The surface we are covering is mostly loop, with some helix and strand, and it mixes hydrophobic side chains with charged ones. It belongs to a Single Cache domain-containing protein, and our binder is a nanobody. Every structure here is computed, and every effect on binding is a prediction from that modelled interface, not a measurement.

Here is the target: MKRFALIFLALLSSMIFPNAYADNPSDAIDMVEKGLAYVKKNSIEALIKEVNNKNPEFVKGEIYLVVRSIDGTTMAHPVNPKLIGKNMIVLPDADGKLFRKEIVEGAKSKGKGWVDYRYNNPVTKQLENKSTYYVRSGDYTLEAGIYKGN

And the starting nanobody: DVQLVESGGGLVQPGGSLRLSCAASGRSISNLMVGWFRQAPGKEREFIGAILWRTGKTYYALSEKGRFTISRDNSKNTLYLQMNSLRPEDTAVYYCAASSDYDEFFPGAIDYWGQGTLVTVSS

The predicted pose of the binder on its target:
Amino acid sequence: MKRFALIFLALLSSMIFPNAYADNPSDAIDMVEKGLAYVKKNSIEALIKEVNNKNPEFVKGEIYLVVRSIDGTTMAHPVNPKLIGKNMIVLPDADGKLFRKEIVEGAKSKGKGWVDYRYNNPVTKQLENKSTYYVRSGDYTLEAGIYKGN
Amino acid sequence: DVQLVESGGGLVQPGGSLRLSCAASGRSISNLMVGWFRQAPGKEREFIGAILWRTGKTYYALSEKGRFTISRDNSKNTLYLQMNSLRPEDTAVYYCAASSDYDEFFPGAIDYWGQGTLVTVSS
């Protein structure tokens, strides 16, 4: 009984642990597309206000929407409001990657894409591998990331 | 915890040079971003630049135009700021700072501050 419970827990843990903490890429895409739809119906200024007010449509666990100006200034961040108004494109992740600069440059050149970097997970409070989907909307980017686990 | 002690501040003539030091002690800083801020009278603390201690790579504020150079001596746990071609506008209290939040290296996110060292650039 204990061995079957451990095997069952280990099977669940094993099935969960290898992939349990990895988000689905579609979660980031869906979050950004929800933001884009909101801008189309309302405005970018309205979206910025809703994200900064922590509207639950734009914050779902560790998946959340960020709005950045094309010059790199953070306009909306529902998890870390201290970033609002800051331009941090010169600051690296833990491995020296200028991921915000890559987002801005990718938005200007390609309009959309993915960037991989290391970032604090607001749910686990740990530094984790993150992949962020970005899409340009006028003079802004809409961004949402998934945590890929360690 | 981490203690940061700045030294090397003082009075310097315009066009002069000055080297600031920041000695770190206590807990290891190997996993921290360590850098320099300054605060002129009546102004907010301004990011100058930082070094990612583990790799030794330096990062500078967008406004920095090459007059200031950040370096470290890993064996002494000491951060340096070499300031050249000093101007009266560089008069400020200079602070050493350290944080585990590399990509959010601004005053509200800093884990450890030094006491500061005054630099006065006066004709």

Numbering runs sequentially along each chain, with no antibody scheme. Each mutant is compared with the parent sequence, meaning the best design so far.

Under p.Glu104Gln and p.Phe105Ser, predicted affinity for the target falls sharply. In the parent's CDR3, Glu104 hydrogen-bonds to target Asn80 and Tyr119, while Phe105 rests against target Leu91. The mutant has no reliable pose, and we cannot separate the lost charge from the lost ring.

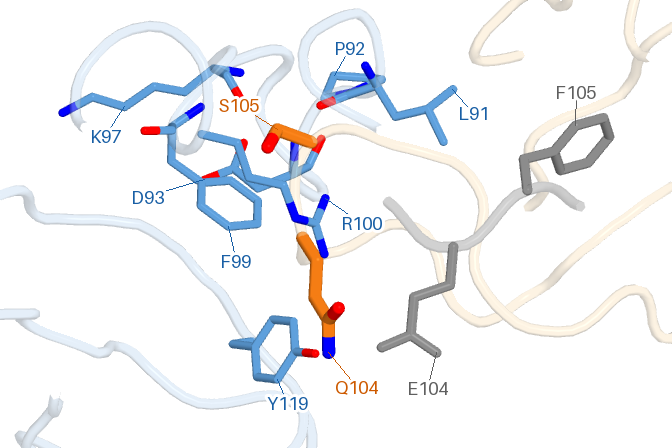
Here p.Glu104Gln and p.Phe105Ser are overlaid on the parent pose, old side chains gray and new orange, with target residues including Leu91 and Tyr119 in blue. The close-ups each come from a single predicted structure, whose polar contacts are dashed; the text goes by what most predictions agree on, which may be fewer bonds.

For the binder carrying p.Met33Val, modelled association is strongly disfavored. Met33, in CDR1, lies against target Pro92. Short, branched valine may not reach that ring, though there is no trustworthy pose to check.

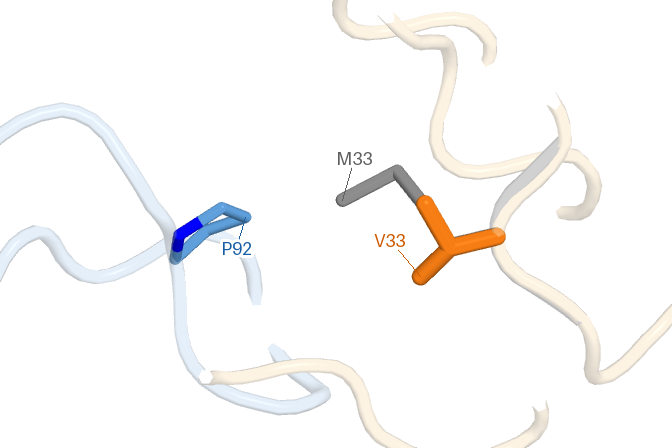
The mutation p.Met33Val is laid onto the parent pose beside target Pro92.

Next come p.Lys57Trp and p.Asp103Val, giving a much looser predicted binder. Lys57, in CDR2, only grazes target Gly96, whereas Asp103, in CDR3, forms a salt bridge with target Arg100 and backbone hydrogen bonds to target Pro92 and Arg100. The mutant's placement is uncertain, and either change could be responsible.

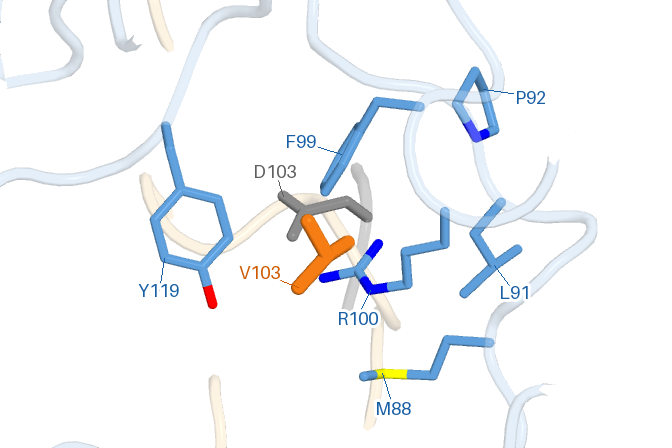
We see p.Asp103Val with target Pro92, Phe99, Arg100 and Tyr119.

The pair p.Glu104Phe and p.Gly108Glu likely disfavors complex formation, and heavily. Phenylalanine cannot make Glu104's hydrogen bonds, and glutamate adds charge where CDR3's Gly108 brushes target Lys82. Without a dependable pose, the cost of those bonds is only an inference.

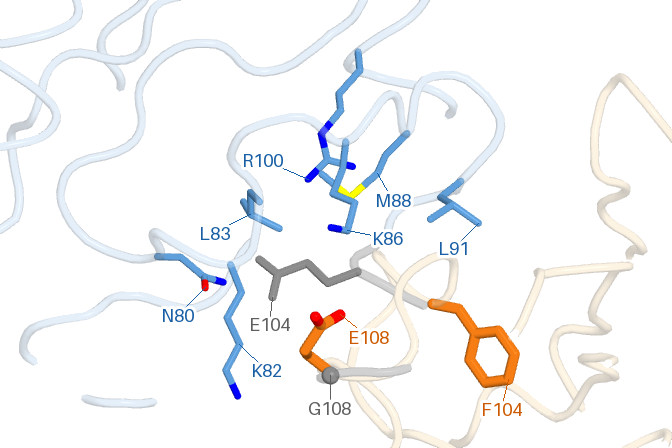
Superimposed on the parent pose, p.Glu104Phe and p.Gly108Glu appear with target Asn80, Lys82 and Lys86.

With p.Glu104Thr and p.Phe105Met, affinity will probably drop steeply. No convincing complex emerges. Threonine may be too short to reach target Asn80 and Tyr119, and flexible methionine may be a poor substitute for a ring against target Leu91.

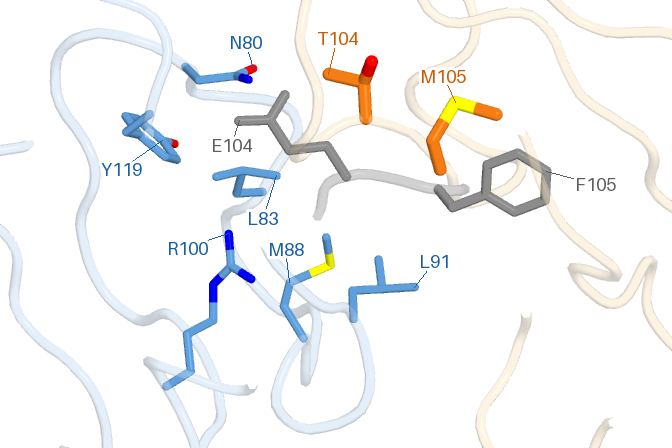
Target Asn80, Leu91 and Tyr119 are drawn with p.Glu104Thr and p.Phe105Met.

Under p.Phe106Lys, computed affinity goes far down. Phe106, in CDR3, sits among target Lys82, Leu83, Lys86 and Met88. The mutant finds no clear pose, plausibly because it trades hydrophobic packing for a positive charge beside two lysines.

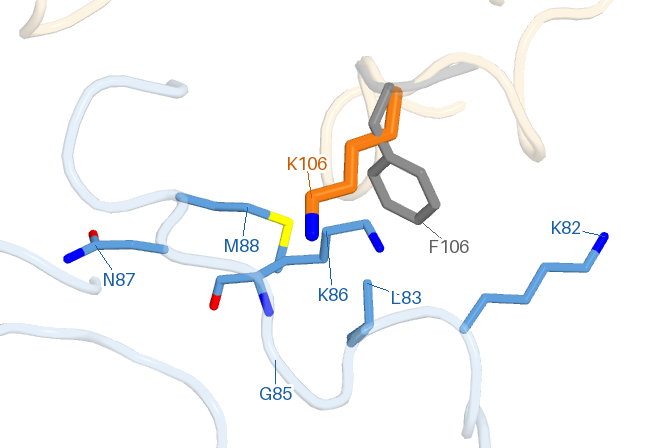
The parent pose carries an overlay of p.Phe106Lys near target Lys82, Leu83, Lys86 and Met88.

For the mutant with p.Tyr59Val and p.Glu104Tyr, predicted association is far less favorable. Tyr59, in CDR2, leans on target Pro92 and Leu98 and hydrogen-bonds to the backbone of target Gly96. Valine cannot supply that bond, and tyrosine at 104 may be too bulky, but the pose is too uncertain to tell.

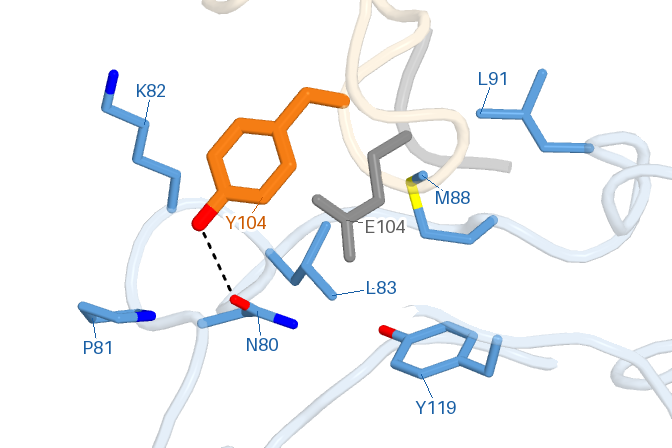
This view shows p.Glu104Tyr with target Asn80, Leu83 and Tyr119.

Now we evaluate p.Asp103Tyr with p.Phe106Arg, and the binder is expected to be far looser. It gives up the acid facing target Arg100 and again puts a positive charge by the target's lysines. Either could hurt, and no settled pose distinguishes them.

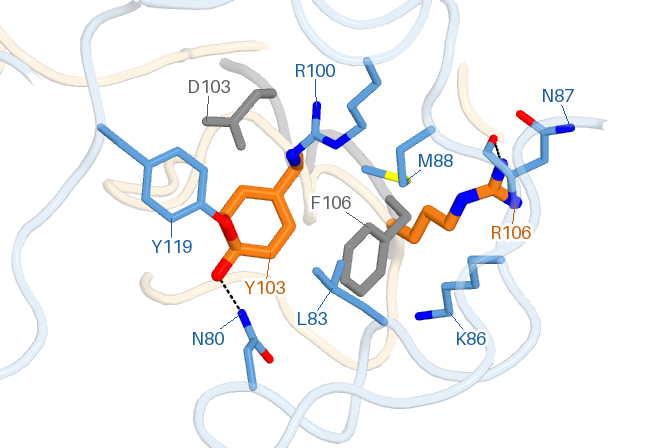
Both p.Asp103Tyr and p.Phe106Arg are shown, with target Lys86, Met88 and Arg100.

Combining p.Arg54Ile and p.Lys57Ser likely leaves complex formation about unchanged. Arg54, in CDR2, makes a salt bridge with target Asp95 and a hydrogen bond to the backbone of target Ala94. Neither new residue keeps a consistent contact, so those interactions seem dispensable. The starting design remains the parent sequence.

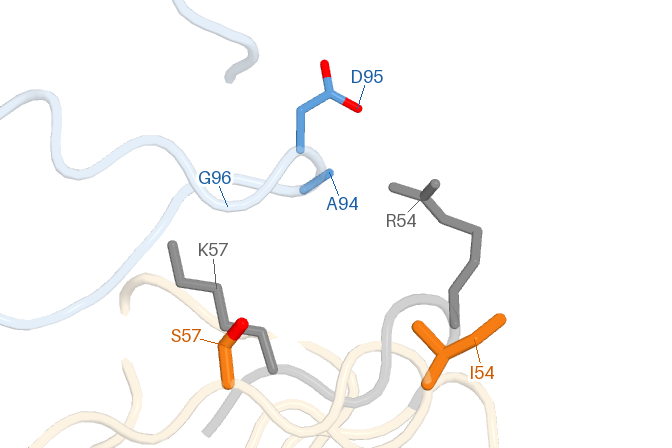
Target Ala94, Asp95 and Gly96 accompany p.Arg54Ile and p.Lys57Ser.

In the case of p.Phe106Trp, affinity will probably decrease greatly. Tryptophan is still aromatic, yet the mutant cannot be placed reliably. Perhaps the patch around target Leu83 and Met88 has no room for a larger ring system.

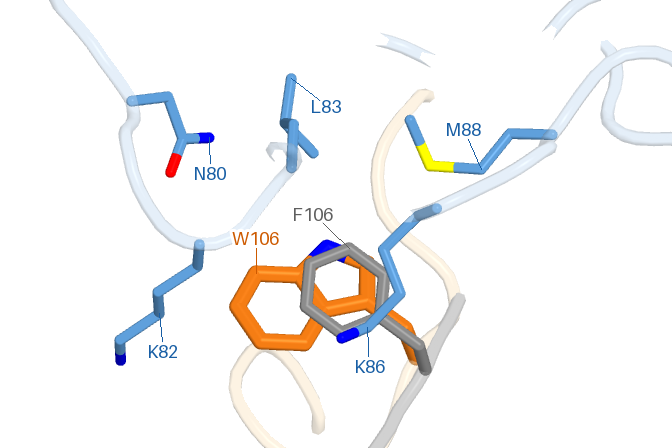
Here p.Phe106Trp is set onto the parent pose among target Lys82, Leu83 and Met88.

Under p.Tyr102Pro, predicted affinity rises sharply. Tyr102, in CDR3, presses against target Asp93 and Ala94, while proline only skims the target from Leu91 to Ala94. Contacts do not explain the gain; proline may hold the loop in a shape that suits its neighbors. This mutant becomes the parent sequence.

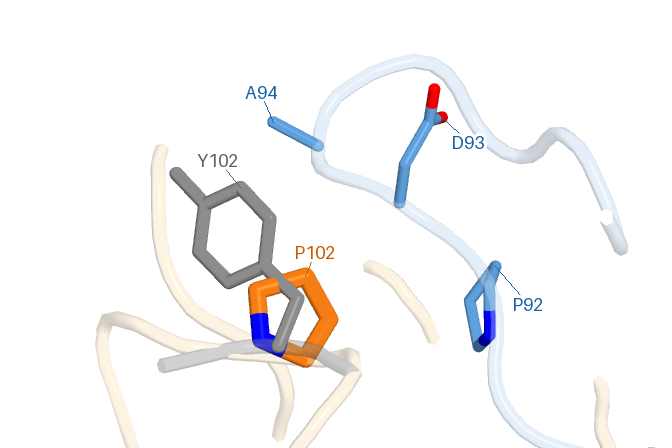
We see p.Tyr102Pro beside target Pro92, Asp93 and Ala94.

For the binder carrying p.Asp101Thr and p.Phe106Ile, modelled association is favored over the parent sequence. Position 101, in CDR3, has no lasting contact before or after. Isoleucine keeps the packing against target Lys82 and Met88, but that against Leu83 and Lys86 drops away, as does binder Asp103's salt bridge. A compact hydrophobe may fit better, or threonine may help indirectly. Both mutations carry forward.

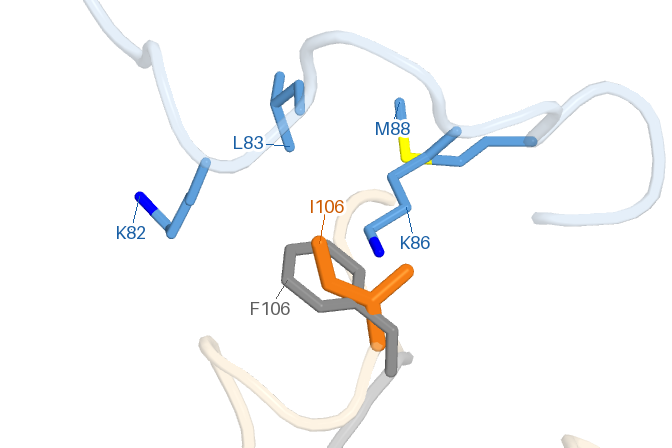
The mutation p.Phe106Ile appears with target Lys82, Leu83, Lys86 and Met88.

We turn to p.Tyr59Thr with p.Glu104Arg, predicted to bind about as tightly as the parent sequence. Thr59 exchanges tyrosine's contacts for a hydrogen bond to the backbone of target Val90. Arg104 loses glutamate's hydrogen bonds and meets the target only lightly. The new bond may compensate, or this parent may be more tolerant. Neither mutation is kept.

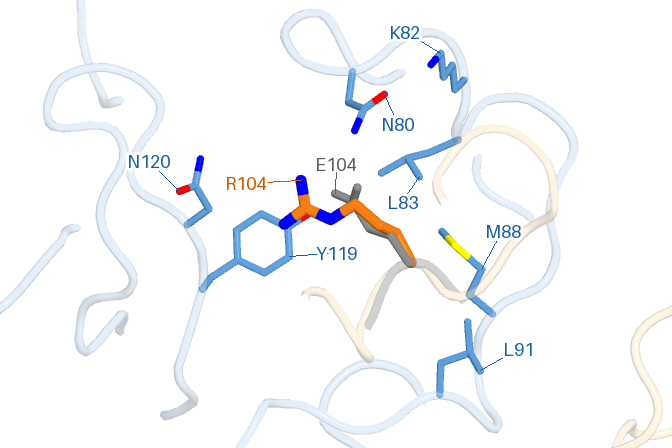
This view places p.Glu104Arg among target Asn80, Leu83 and Tyr119.

Together, p.Leu52Ser and p.Pro102Tyr likely disfavor complex formation by a wide margin. Serine loses CDR2 Leu52's faint contacts with target Asp93 through Gly96. The restored tyrosine lies against target Pro92 and Ala94, and binder Asp103 regains its salt bridge, but binder Tyr59 loses its hydrogen bond. Given proline's earlier effect, its removal is the natural suspect, although serine may contribute.

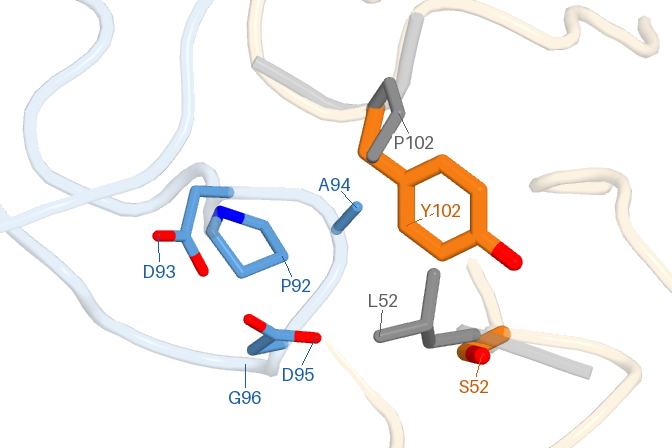
Both p.Leu52Ser and p.Pro102Tyr are drawn along target Pro92 through Gly96.

With p.Asp103Ser and p.Gly108Glu, affinity will probably increase. Serine gives up packing against target Tyr119 but preserves the backbone hydrogen bonds to target Pro92 and Arg100. Glu108 now rests against target Lys82 and forms a salt bridge with target Lys86. That pairing could help, but neither mutation is tested alone, and Glu108 also appeared in a much poorer mutant, alongside Phe104. Both mutations join the parent sequence.

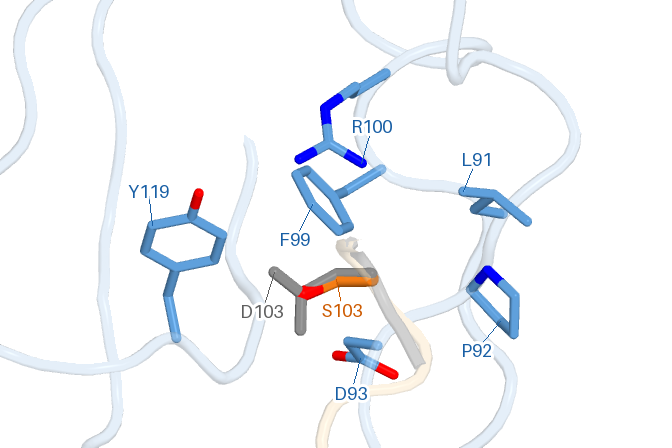
Here p.Asp103Ser is shown with target Pro92, Phe99 and Arg100.

Under p.Thr55Ile and p.Glu104Gln, computed affinity holds roughly steady. In CDR2, isoleucine just reaches target Asp95 and Gly96, where threonine makes no regular contact. Glutamine keeps the hydrogen bonds to target Asn80 and Tyr119, while target Lys82 loses both the salt bridge Glu104 makes in this parent and its packing with binder Ala109. The charge at 104 therefore seems optional here. The parent sequence stays.

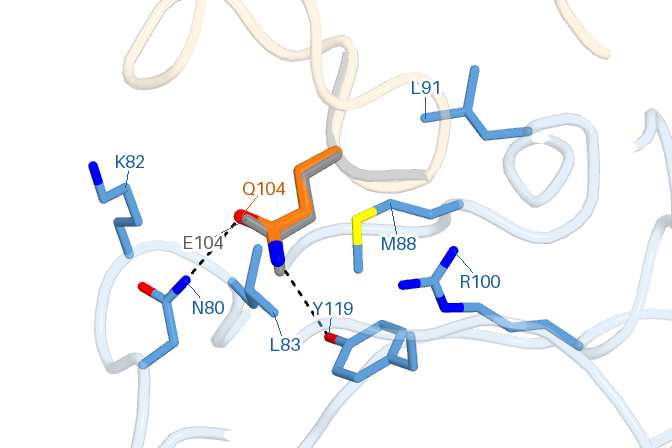
Target Asn80, Lys82 and Tyr119 are drawn around p.Glu104Gln.

The best design overall carries p.Asp101Thr, p.Tyr102Pro, p.Asp103Ser, p.Phe106Ile and p.Gly108Glu, all in CDR3. Its interface is confidently modelled, and it is predicted to bind far better than the start.

Its sequence is: DVQLVESGGGLVQPGGSLRLSCAASGRSISNLMVGWFRQAPGKEREFIGAILWRTGKTYYALSEKGRFTISRDNSKNTLYLQMNSLRPEDTAVYYCAASSTPSEFIPEAIDYWGQGTLVTVSS

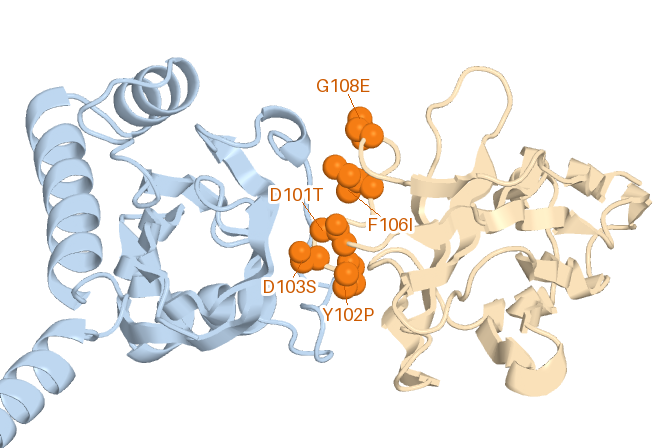
The whole final complex shows the target in pale blue and the binder in pale orange, with side chains changed from the start as orange spheres.

So what does this target want? The favored models cover its stretch from Ile89 to Pro92 with hydrophobic and aromatic side chains: binder Met33, Phe47, Tyr59, Leu62 and Phe105. In CDR3, the predictions favor proline at 102, the clearest single gain, followed by a small polar residue whose backbone bonds to target Pro92 and Arg100. At 104, glutamate or glutamine can reach target Asn80 and Tyr119. On the evidence of paired mutations, the predictions also favor isoleucine at 106 against target Met88, and an acid at 108 facing the target's lysines.

They argue against valine at 33, and against positive charge or a larger ring at 106. Aromatic residues at 103 or 104 also look risky, though they appear only alongside other changes. And not every salt bridge needs preserving: the one from binder Arg54 can go with little predicted effect.